# Side-chain swaps in a minibinder against a STAS domain

The binder covers a patch of helices and loops on a STAS domain-containing protein from Actinomycetes. This surface is largely hydrophobic, with valine, leucine, methionine and phenylalanine flanked by acidic and basic residues. The binder has 65 residues and three helices.

Target: MDLSISRKDVLDGTTVVSARGEVDMYTAPMLRDALNEAIDSGARRLVLDLGGVPFMDSVGLGVLVGRHKQLETVGGGLQLVAVSEPLMRVMRITGLKTVFVFHSTVDEALARLTAPQLDGAVSGAAG

Starting binder: MSDLEKFLKKFKKRYGKEIKGIDPETRKDAEIIGLKLVKAYVEENPDFDLDRESLIELMREIAKN

A model of the two together, with the target as the first chain:
Amino acid sequence: MDLSISRKDVLDGTTVVSARGEVDMYTAPMLRDALNEAIDSGARRLVLDLGGVPFMDSVGLGVLVGRHKQLETVGGGLQLVAVSEPLMRVMRITGLKTVFVFHSTVDEALARLTAPQLDGAVSGAAG
Amino acid sequence: MSDLEKFLKKFKKRYGKEIKGIDPETRKDAEIIGLKLVKAYVEENPDFDLDRESLIELMREIAKN
């Protein structure tokens, strides 16, 4: 019943949250609260590192879905990193593989979210 | 109602009660997700027994396999 969570604000509007341990009905509220705190602090894009998470039940997945929906309302989202194969199987079965964006590493997720050259080209002169 | 539909209806009611302490929004999504997981598992494991004391623990077993 142990879950530890750390948080790192990387850029304006982007926060990395890392979890270690199992996520079930007893620990899912800790994850929910950490993600809510990040969102309340201004995060629009959350990178959730699940490399330390061997197991997540439907309650934990419900937390992820809810935070993702909330972030979508402001043009952001929840991206998942280092999802284990058993958890990826659960994602496929539940249809959640098409809901989230998945990356192998935090650096990969951050490169996609924070690629200023790509965003700058679309946004124009702010460069 | 088919045997599978009866089974899934029973699961939804029981699981919702076991996770009642979770905030309502999360609980609603968890019930939908759990239903999909148990349906898929039952289709592959016809000996599956829903009459367990804890559906939370059952969901852990399903996620491992």

All structures and binding outcomes here are computed, and none has been checked by experiment. Each design is made from the current lead, the best so far, and compared with it. Residues belong to the binder unless marked as the target's.

## Lys36 to Leu

Lys36, in helix 2, rests against target Thr94 and hydrogen-bonds to its backbone. Following the swap, the predicted complex is far less stable, with no reliable binding orientation. Leucine's side chain cannot donate that hydrogen bond, which may contribute.

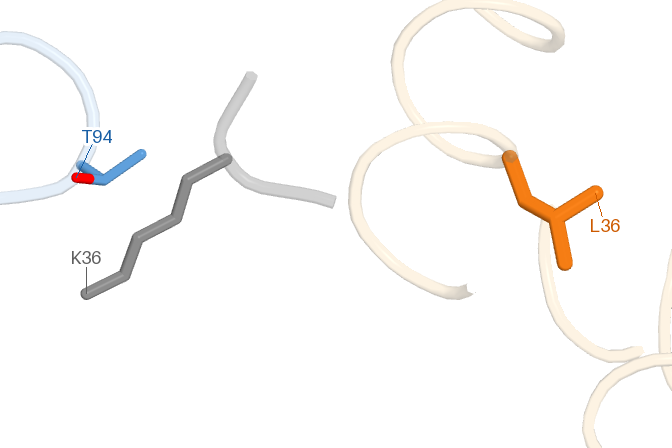
Lys36 to Leu is overlaid on the earlier pose near target Thr94, with the old side chain gray, the new orange and the target blue. In every panel, a dashed line is a polar contact in that particular model; the text follows the consensus of the predictions, so the two can differ.

## Gly34 to Leu, Lys36 to Arg, Glu44 to Gln

In helix 2, Gly34 grazes target Ser58, Lys36 holds target Thr94, and Glu44 has no consistent partner. These swaps yield a much looser predicted binder. Arg36 keeps the hydrogen bond, while contacts elsewhere are both gained and lost, leaving no clear culprit.

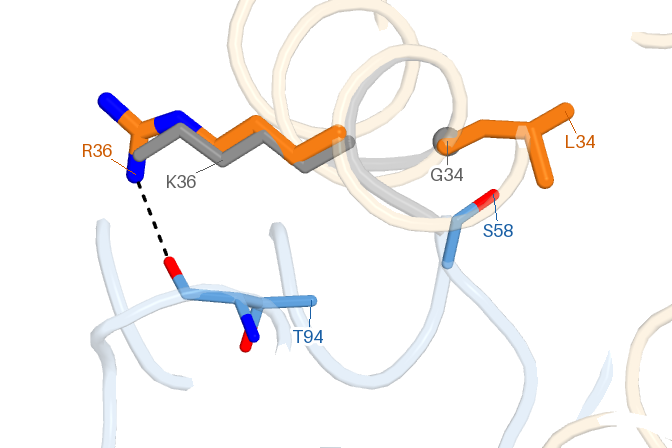
Lys36 to Arg and Gly34 to Leu appear with target Ser58 and Thr94.

## Asp29 to Asn

Asp29, in helix 2, touches target Val65 and forms a salt bridge with target Lys69. Predicted binding strength seems higher than for the starting binder, and this design becomes the current lead. Asn29 gives up the salt bridge but hydrogen-bonds to the backbone of target Gly62, while Thr26 gains target Val59. Glycine leaves its backbone accessible, which probably suits an amide that, unlike aspartate, can donate a hydrogen bond.

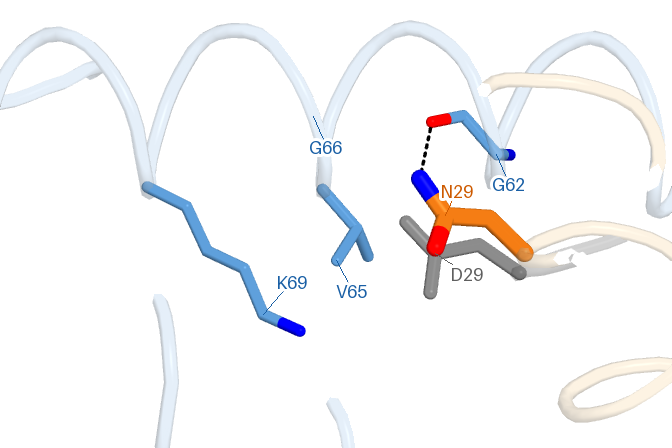
Asp29 to Asn appears with target Gly62, Val65 and Lys69.

## Ile19 to Tyr, Arg60 to Tyr, Ala63 to Trp

Ile19, in helix 1, touches target Met25 and Val59. In helix 3, Arg60 pairs with target Glu22 and joins Ala63 against target Phe55. After these swaps, the modelled complex is far less stable. Tyr19 keeps only target Val59, Tyr60 disengages, and Trp63 merely brushes the surface. Any of these losses could matter.

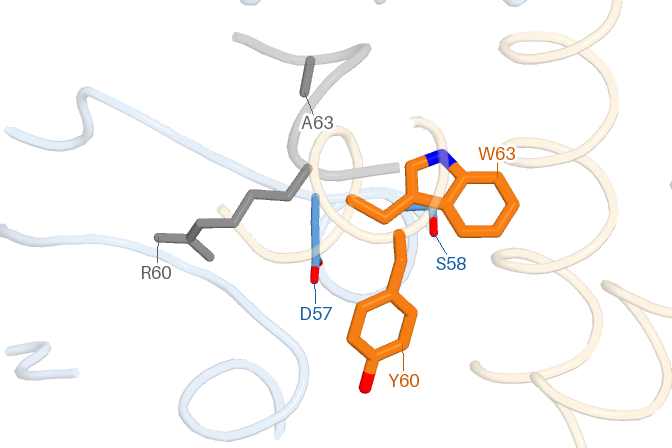
Ala63 to Trp and Arg60 to Tyr appear with target Asp57 and Ser58, the old binder overlaid on the new pose.

## Ala30 to Trp

Ala30, in helix 2, sits against target Ser58 and Val59. Tryptophan here yields a far looser predicted binder that cannot be placed with confidence. Its double ring probably finds no room.

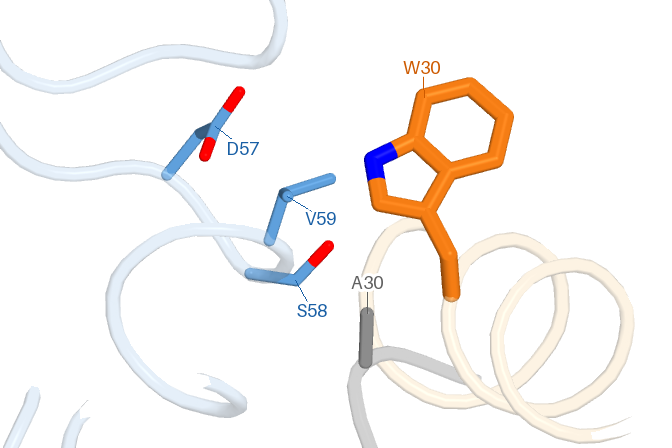
Ala30 to Trp appears with target Asp57, Ser58 and Val59.

## Ala30 to Gly

The same alanine now loses its methyl group. Computed binding strength falls far below the current lead's. Gly30 makes a backbone hydrogen bond to target Ser58, but the packing is gone, and glycine may also weaken the helix. This site seems to need a small side chain.

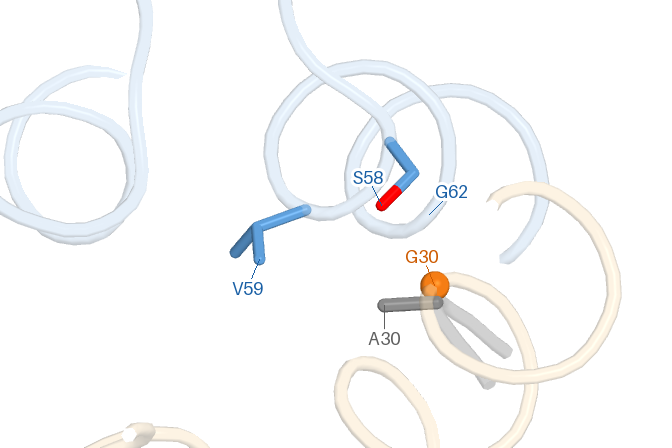
Ala30 to Gly appears with target Ser58, Val59 and Gly62.

## Glu18 to Asp, Ile22 to Leu, Arg60 to Gln

Glu18, in helix 1, grazes target Met25, loop residue Ile22 covers target Met25, Pro29 and Val59, and Arg60 holds target Glu22 and Phe55. With these swaps, the predicted complex is much less stable. Asp18 changes little, but Leu22 retains only target Val59 and Gln60 loses both partners, so packing and charge pairing probably both suffer.

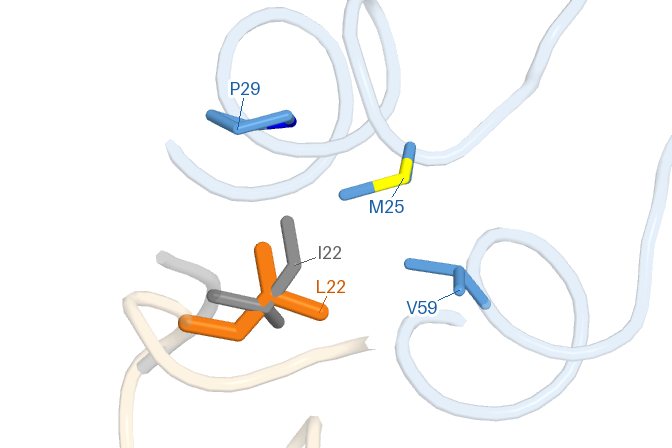
Ile22 to Leu appears with target Met25, Pro29 and Val59.

## Lys64 to Trp

Lys64, ending helix 3, leans on target Phe55. The swap yields a looser predicted binder. Trp64 adds target Pro86, but the backbone hydrogen bond between Asn65 and target Arg89 disappears, perhaps outweighing the gain.

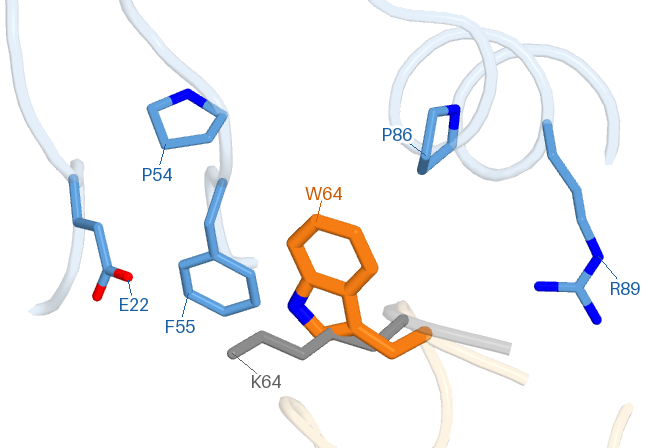
Lys64 to Trp appears with target Phe55, Pro86 and Arg89.

## Ala63 to Tyr

Ala63 touches target Phe55. Predicted binding strength with tyrosine seems lower than for the current lead. Tyr63 additionally reaches target Pro86, Leu87 and Val90, so the contacts do not explain the decline.

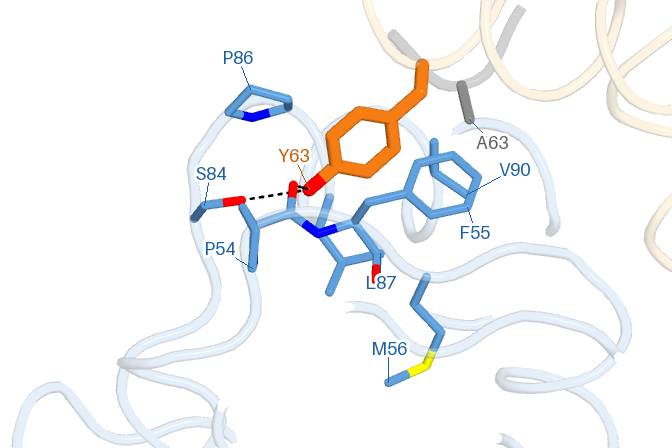
Ala63 to Tyr appears with target Phe55, Pro86, Leu87 and Val90.

## Ile22 to Glu, Ala40 to Gly, Arg60 to Met

Ile22 covers the patch around target Met25, Ala40 in helix 2 skims target Ile93, and Arg60 pairs with target Glu22. Following these swaps, the modelled complex is far less stable and its arrangement uncertain. Charge against a hydrophobic patch, a more flexible helix and a missing salt bridge are all plausible causes.

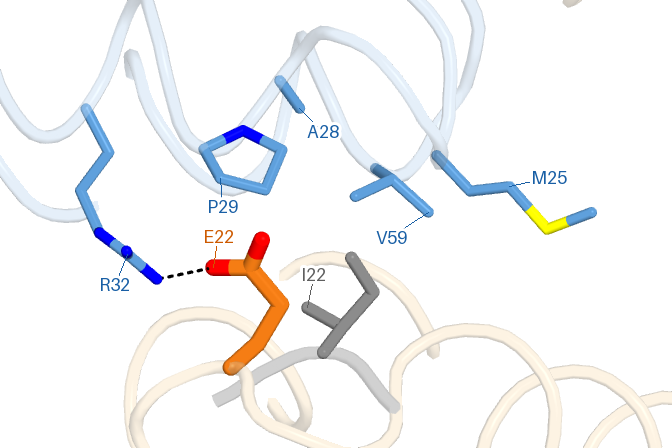
Ile22 to Glu appears with target Met25, Pro29 and Val59.

## Tyr15 to Trp, Arg60 to Lys, Asn65 to Gln

Tyr15, in helix 1, hydrogen-bonds to target Ser58, Arg60 pairs with target Glu22, and terminal Asn65 bonds to target Arg89. The swaps yield a looser predicted binder. All these links survive, and Trp15 gains target Met25 and Val59 while Ile22 loses that methionine. The larger ring may compete for space, though its effect is not isolated.

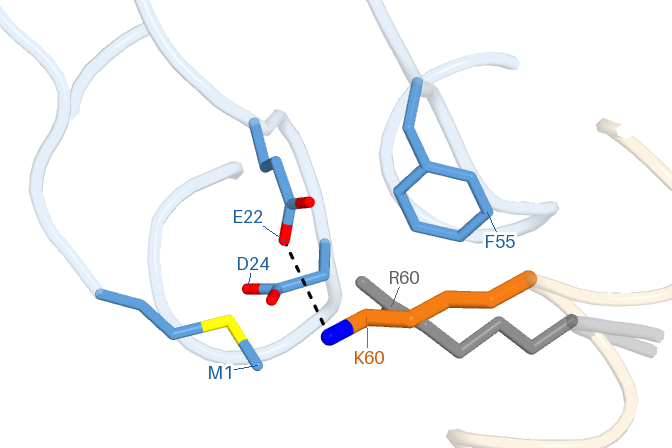
Arg60 to Lys appears with target Glu22, Asp24 and Phe55.

## Ile22 to Leu, Thr26 to Glu, Asn29 to Asp

Ile22 covers the target's Met25 patch, Thr26 in helix 2 meets target Val59, Gly62 and Val63, and Asn29 bonds to that glycine. Computed binding strength is far below the current lead's. Leu22 loses packing and Asp29 trades its hydrogen bond for the old salt bridge. Glu26 pairs with target Arg32 and Arg67, but Asp23 and Glu25 lose those same partners, so the new charge probably adds little.

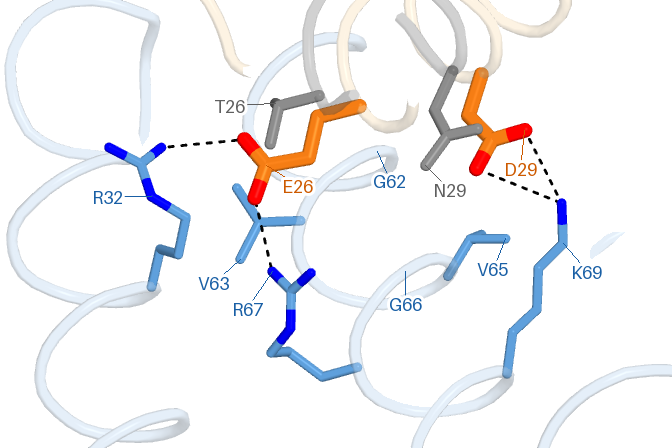
Thr26 to Glu and Asn29 to Asp appear with target Arg32, Gly62, Arg67 and Lys69.

## Asp23 to Trp

Loop residue Asp23 forms a salt bridge with target Arg32. After the swap, the predicted complex is far less stable, with no dependable placement. Losing the charge and crowding the loop could both contribute.

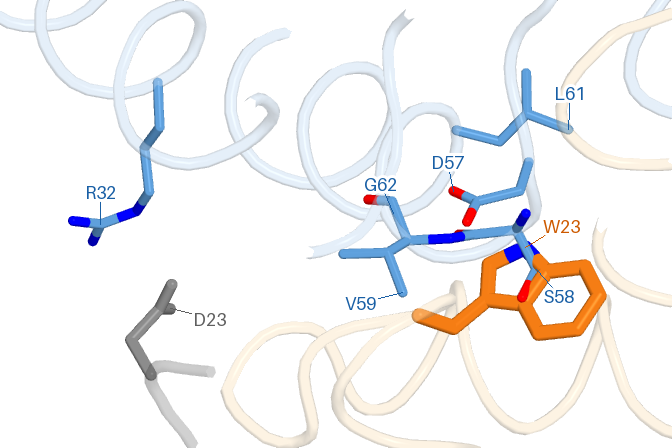
Asp23 to Trp is overlaid on the earlier pose, with target Arg32, Ser58 and Val59.

## Arg60 to Gln

Arg60, partner of target Glu22 and Phe55, now changes alone. The swap probably yields a looser binder, though the prediction is uncertain. Gln60 only skims target Asp24, Tyr26 and Asp57, suggesting that a shorter, neutral side chain serves this acidic region less well.

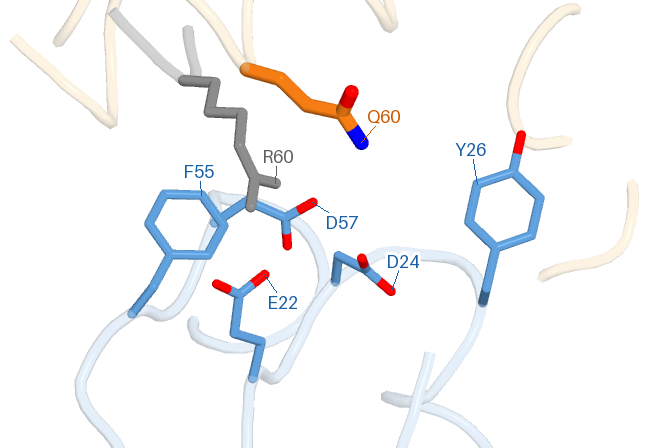
Arg60 to Gln appears with target Glu22, Asp24 and Phe55.

## Ile33 to Leu, Phe48 to Val, Ile56 to Tyr

Ile33, in helix 2, touches target Ser58, Leu61 and Thr94. Loop residue Phe48 has no lasting target contact, and Ile56, in helix 3, meets target Met25. Predicted binding strength seems higher, and this design becomes the current lead, with Asn29 retained. Leu33 exchanges target Ser58 for hydrophobic target Leu96. Tyr56 lies against target Asp24, Met25 and Tyr26 and hydrogen-bonds to the aspartate. Both changes plausibly help, despite some packing lost elsewhere, but no swap can be credited alone.

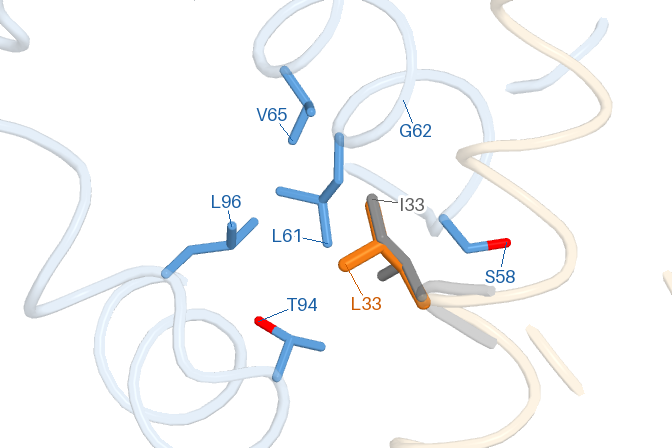
Ile33 to Leu appears with target Ser58, Leu61, Thr94 and Leu96.

## Ile62 to Glu

Ile62, in helix 3, makes a backbone hydrogen bond with target Arg89. Following the swap, the modelled complex is far less stable. Glu62 leaves the interface, Glu44 takes up the arginine, and Tyr56 loses target Asp24 and Met25. These distant effects suggest that helix 3 shifts.

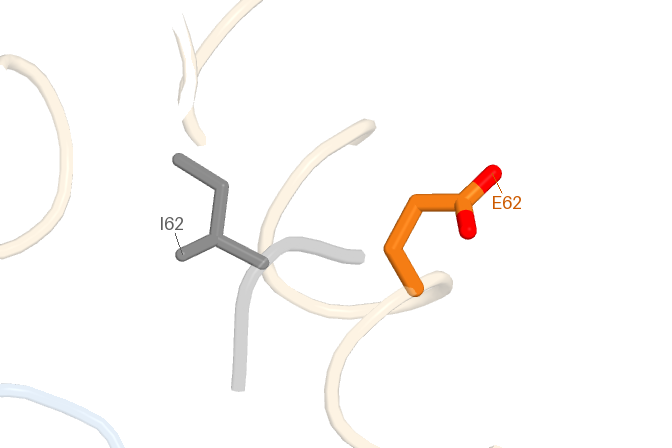
Ile62 to Glu is shown with the old binder overlaid on the new pose and no target residue near enough to draw.

## Leu33 to Lys, Leu37 to Ile, Ala63 to Ile

In helix 2, Leu33 touches target Leu61, Thr94 and Leu96, and Leu37 touches target Val90, Ile93 and Thr94. Ala63 meets target Phe55. These swaps yield a far looser predicted binder with no settled orientation. Burying lysine among hydrophobic residues is a likely cost, though either isoleucine may also fit poorly.

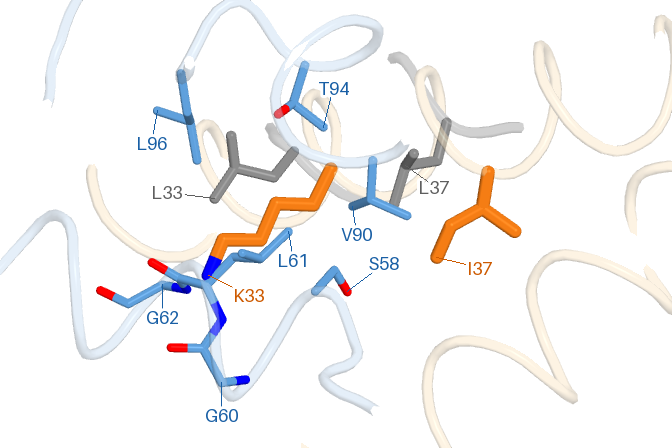
Leu33 to Lys and Leu37 to Ile are overlaid on the earlier pose, with target Leu61, Val90, Thr94 and Leu96.

## Ile22 to Leu, Asn29 to Asp, Leu33 to Ile

Ile22 touches target Met25 and Val59, Asn29 bonds to target Gly62, and Leu33 covers the target's Leu61 patch. Computed binding strength seems lower than for the current lead. Ile33 keeps its patch, but Leu22 loses the methionine, Asp29 again trades its hydrogen bond for a salt bridge, and Ile19 and Thr26 lose packing. Together, these conservative swaps apparently loosen the fit.

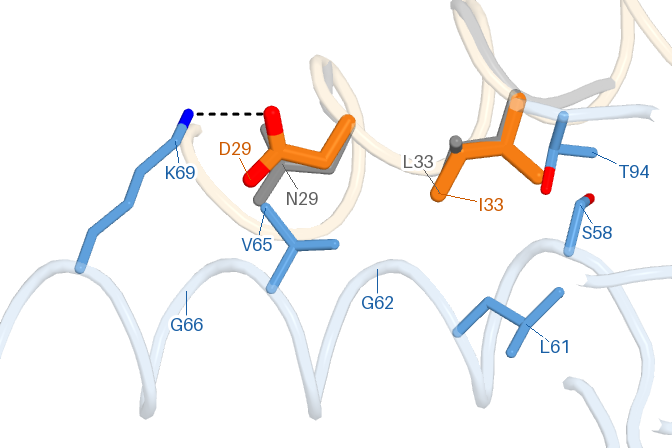
Leu33 to Ile and Asn29 to Asp appear with target Leu61, Gly62, Lys69 and Thr94.

## Ile22 to Leu, Leu33 to Ile, Tyr56 to Ile

Ile22 and Leu33 start from the same contacts, while Tyr56 spans target Asp24, Met25 and Tyr26. After these swaps, the predicted complex is far less stable. Ile56 keeps only the methionine, and positions 19, 22 and 26 again lose packing. The previous design shares two swaps and falls less, suggesting that Tyr56 matters more than Asn29 in this background.

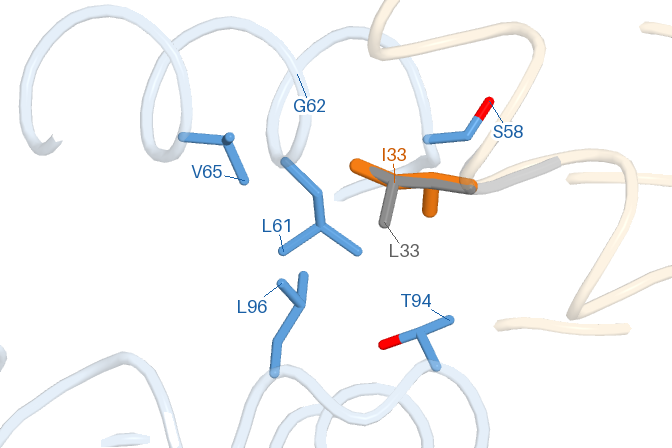
Leu33 to Ile appears with target Ser58, Leu61, Thr94 and Leu96.

## What this target wants from a binder

The best design combines Asp29 to Asn, Ile33 to Leu, Phe48 to Val and Ile56 to Tyr. It is predicted to bind far better than the start, with a confidently modelled interface.

Final binder: MSDLEKFLKKFKKRYGKEIKGIDPETRKNAEILGLKLVKAYVEENPDVDLDRESLYELMREIAKN

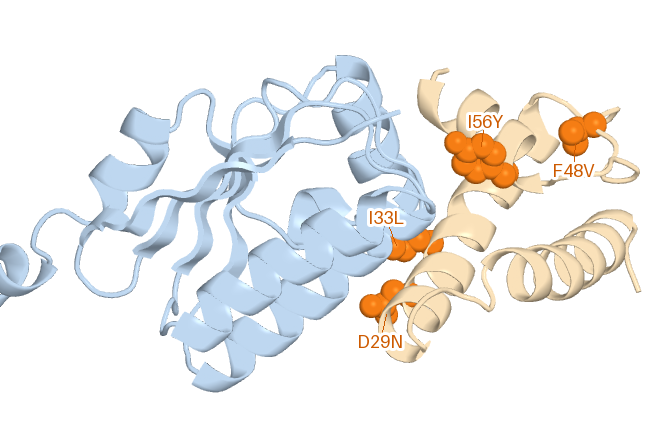
The final complex shows the target in pale blue and the binder in pale orange, with changed side chains as orange spheres.

The predictions favor a closely fitted helix 2: Thr26 against target Val59 and Val63, an amide at 29 for the backbone of target Gly62, and alanine at 30. Leucines at 33 and 37 cover the hydrophobic surface around target Thr94, whose backbone bonds to Lys36.

Around this core, they favor isoleucine at 22 for target Met25, acids at 23 and 25 for target Arg32 and Arg67, tyrosine at 56 for target Asp24, and probably arginine at 60 for target Glu22. They disfavor glycine or bulk at 30, large aromatics at 23, 63 and 64, and charge at 62, and likely at 22 and 33 too. In these models, extra contacts alone do not make a better binder, especially when they displace existing ones.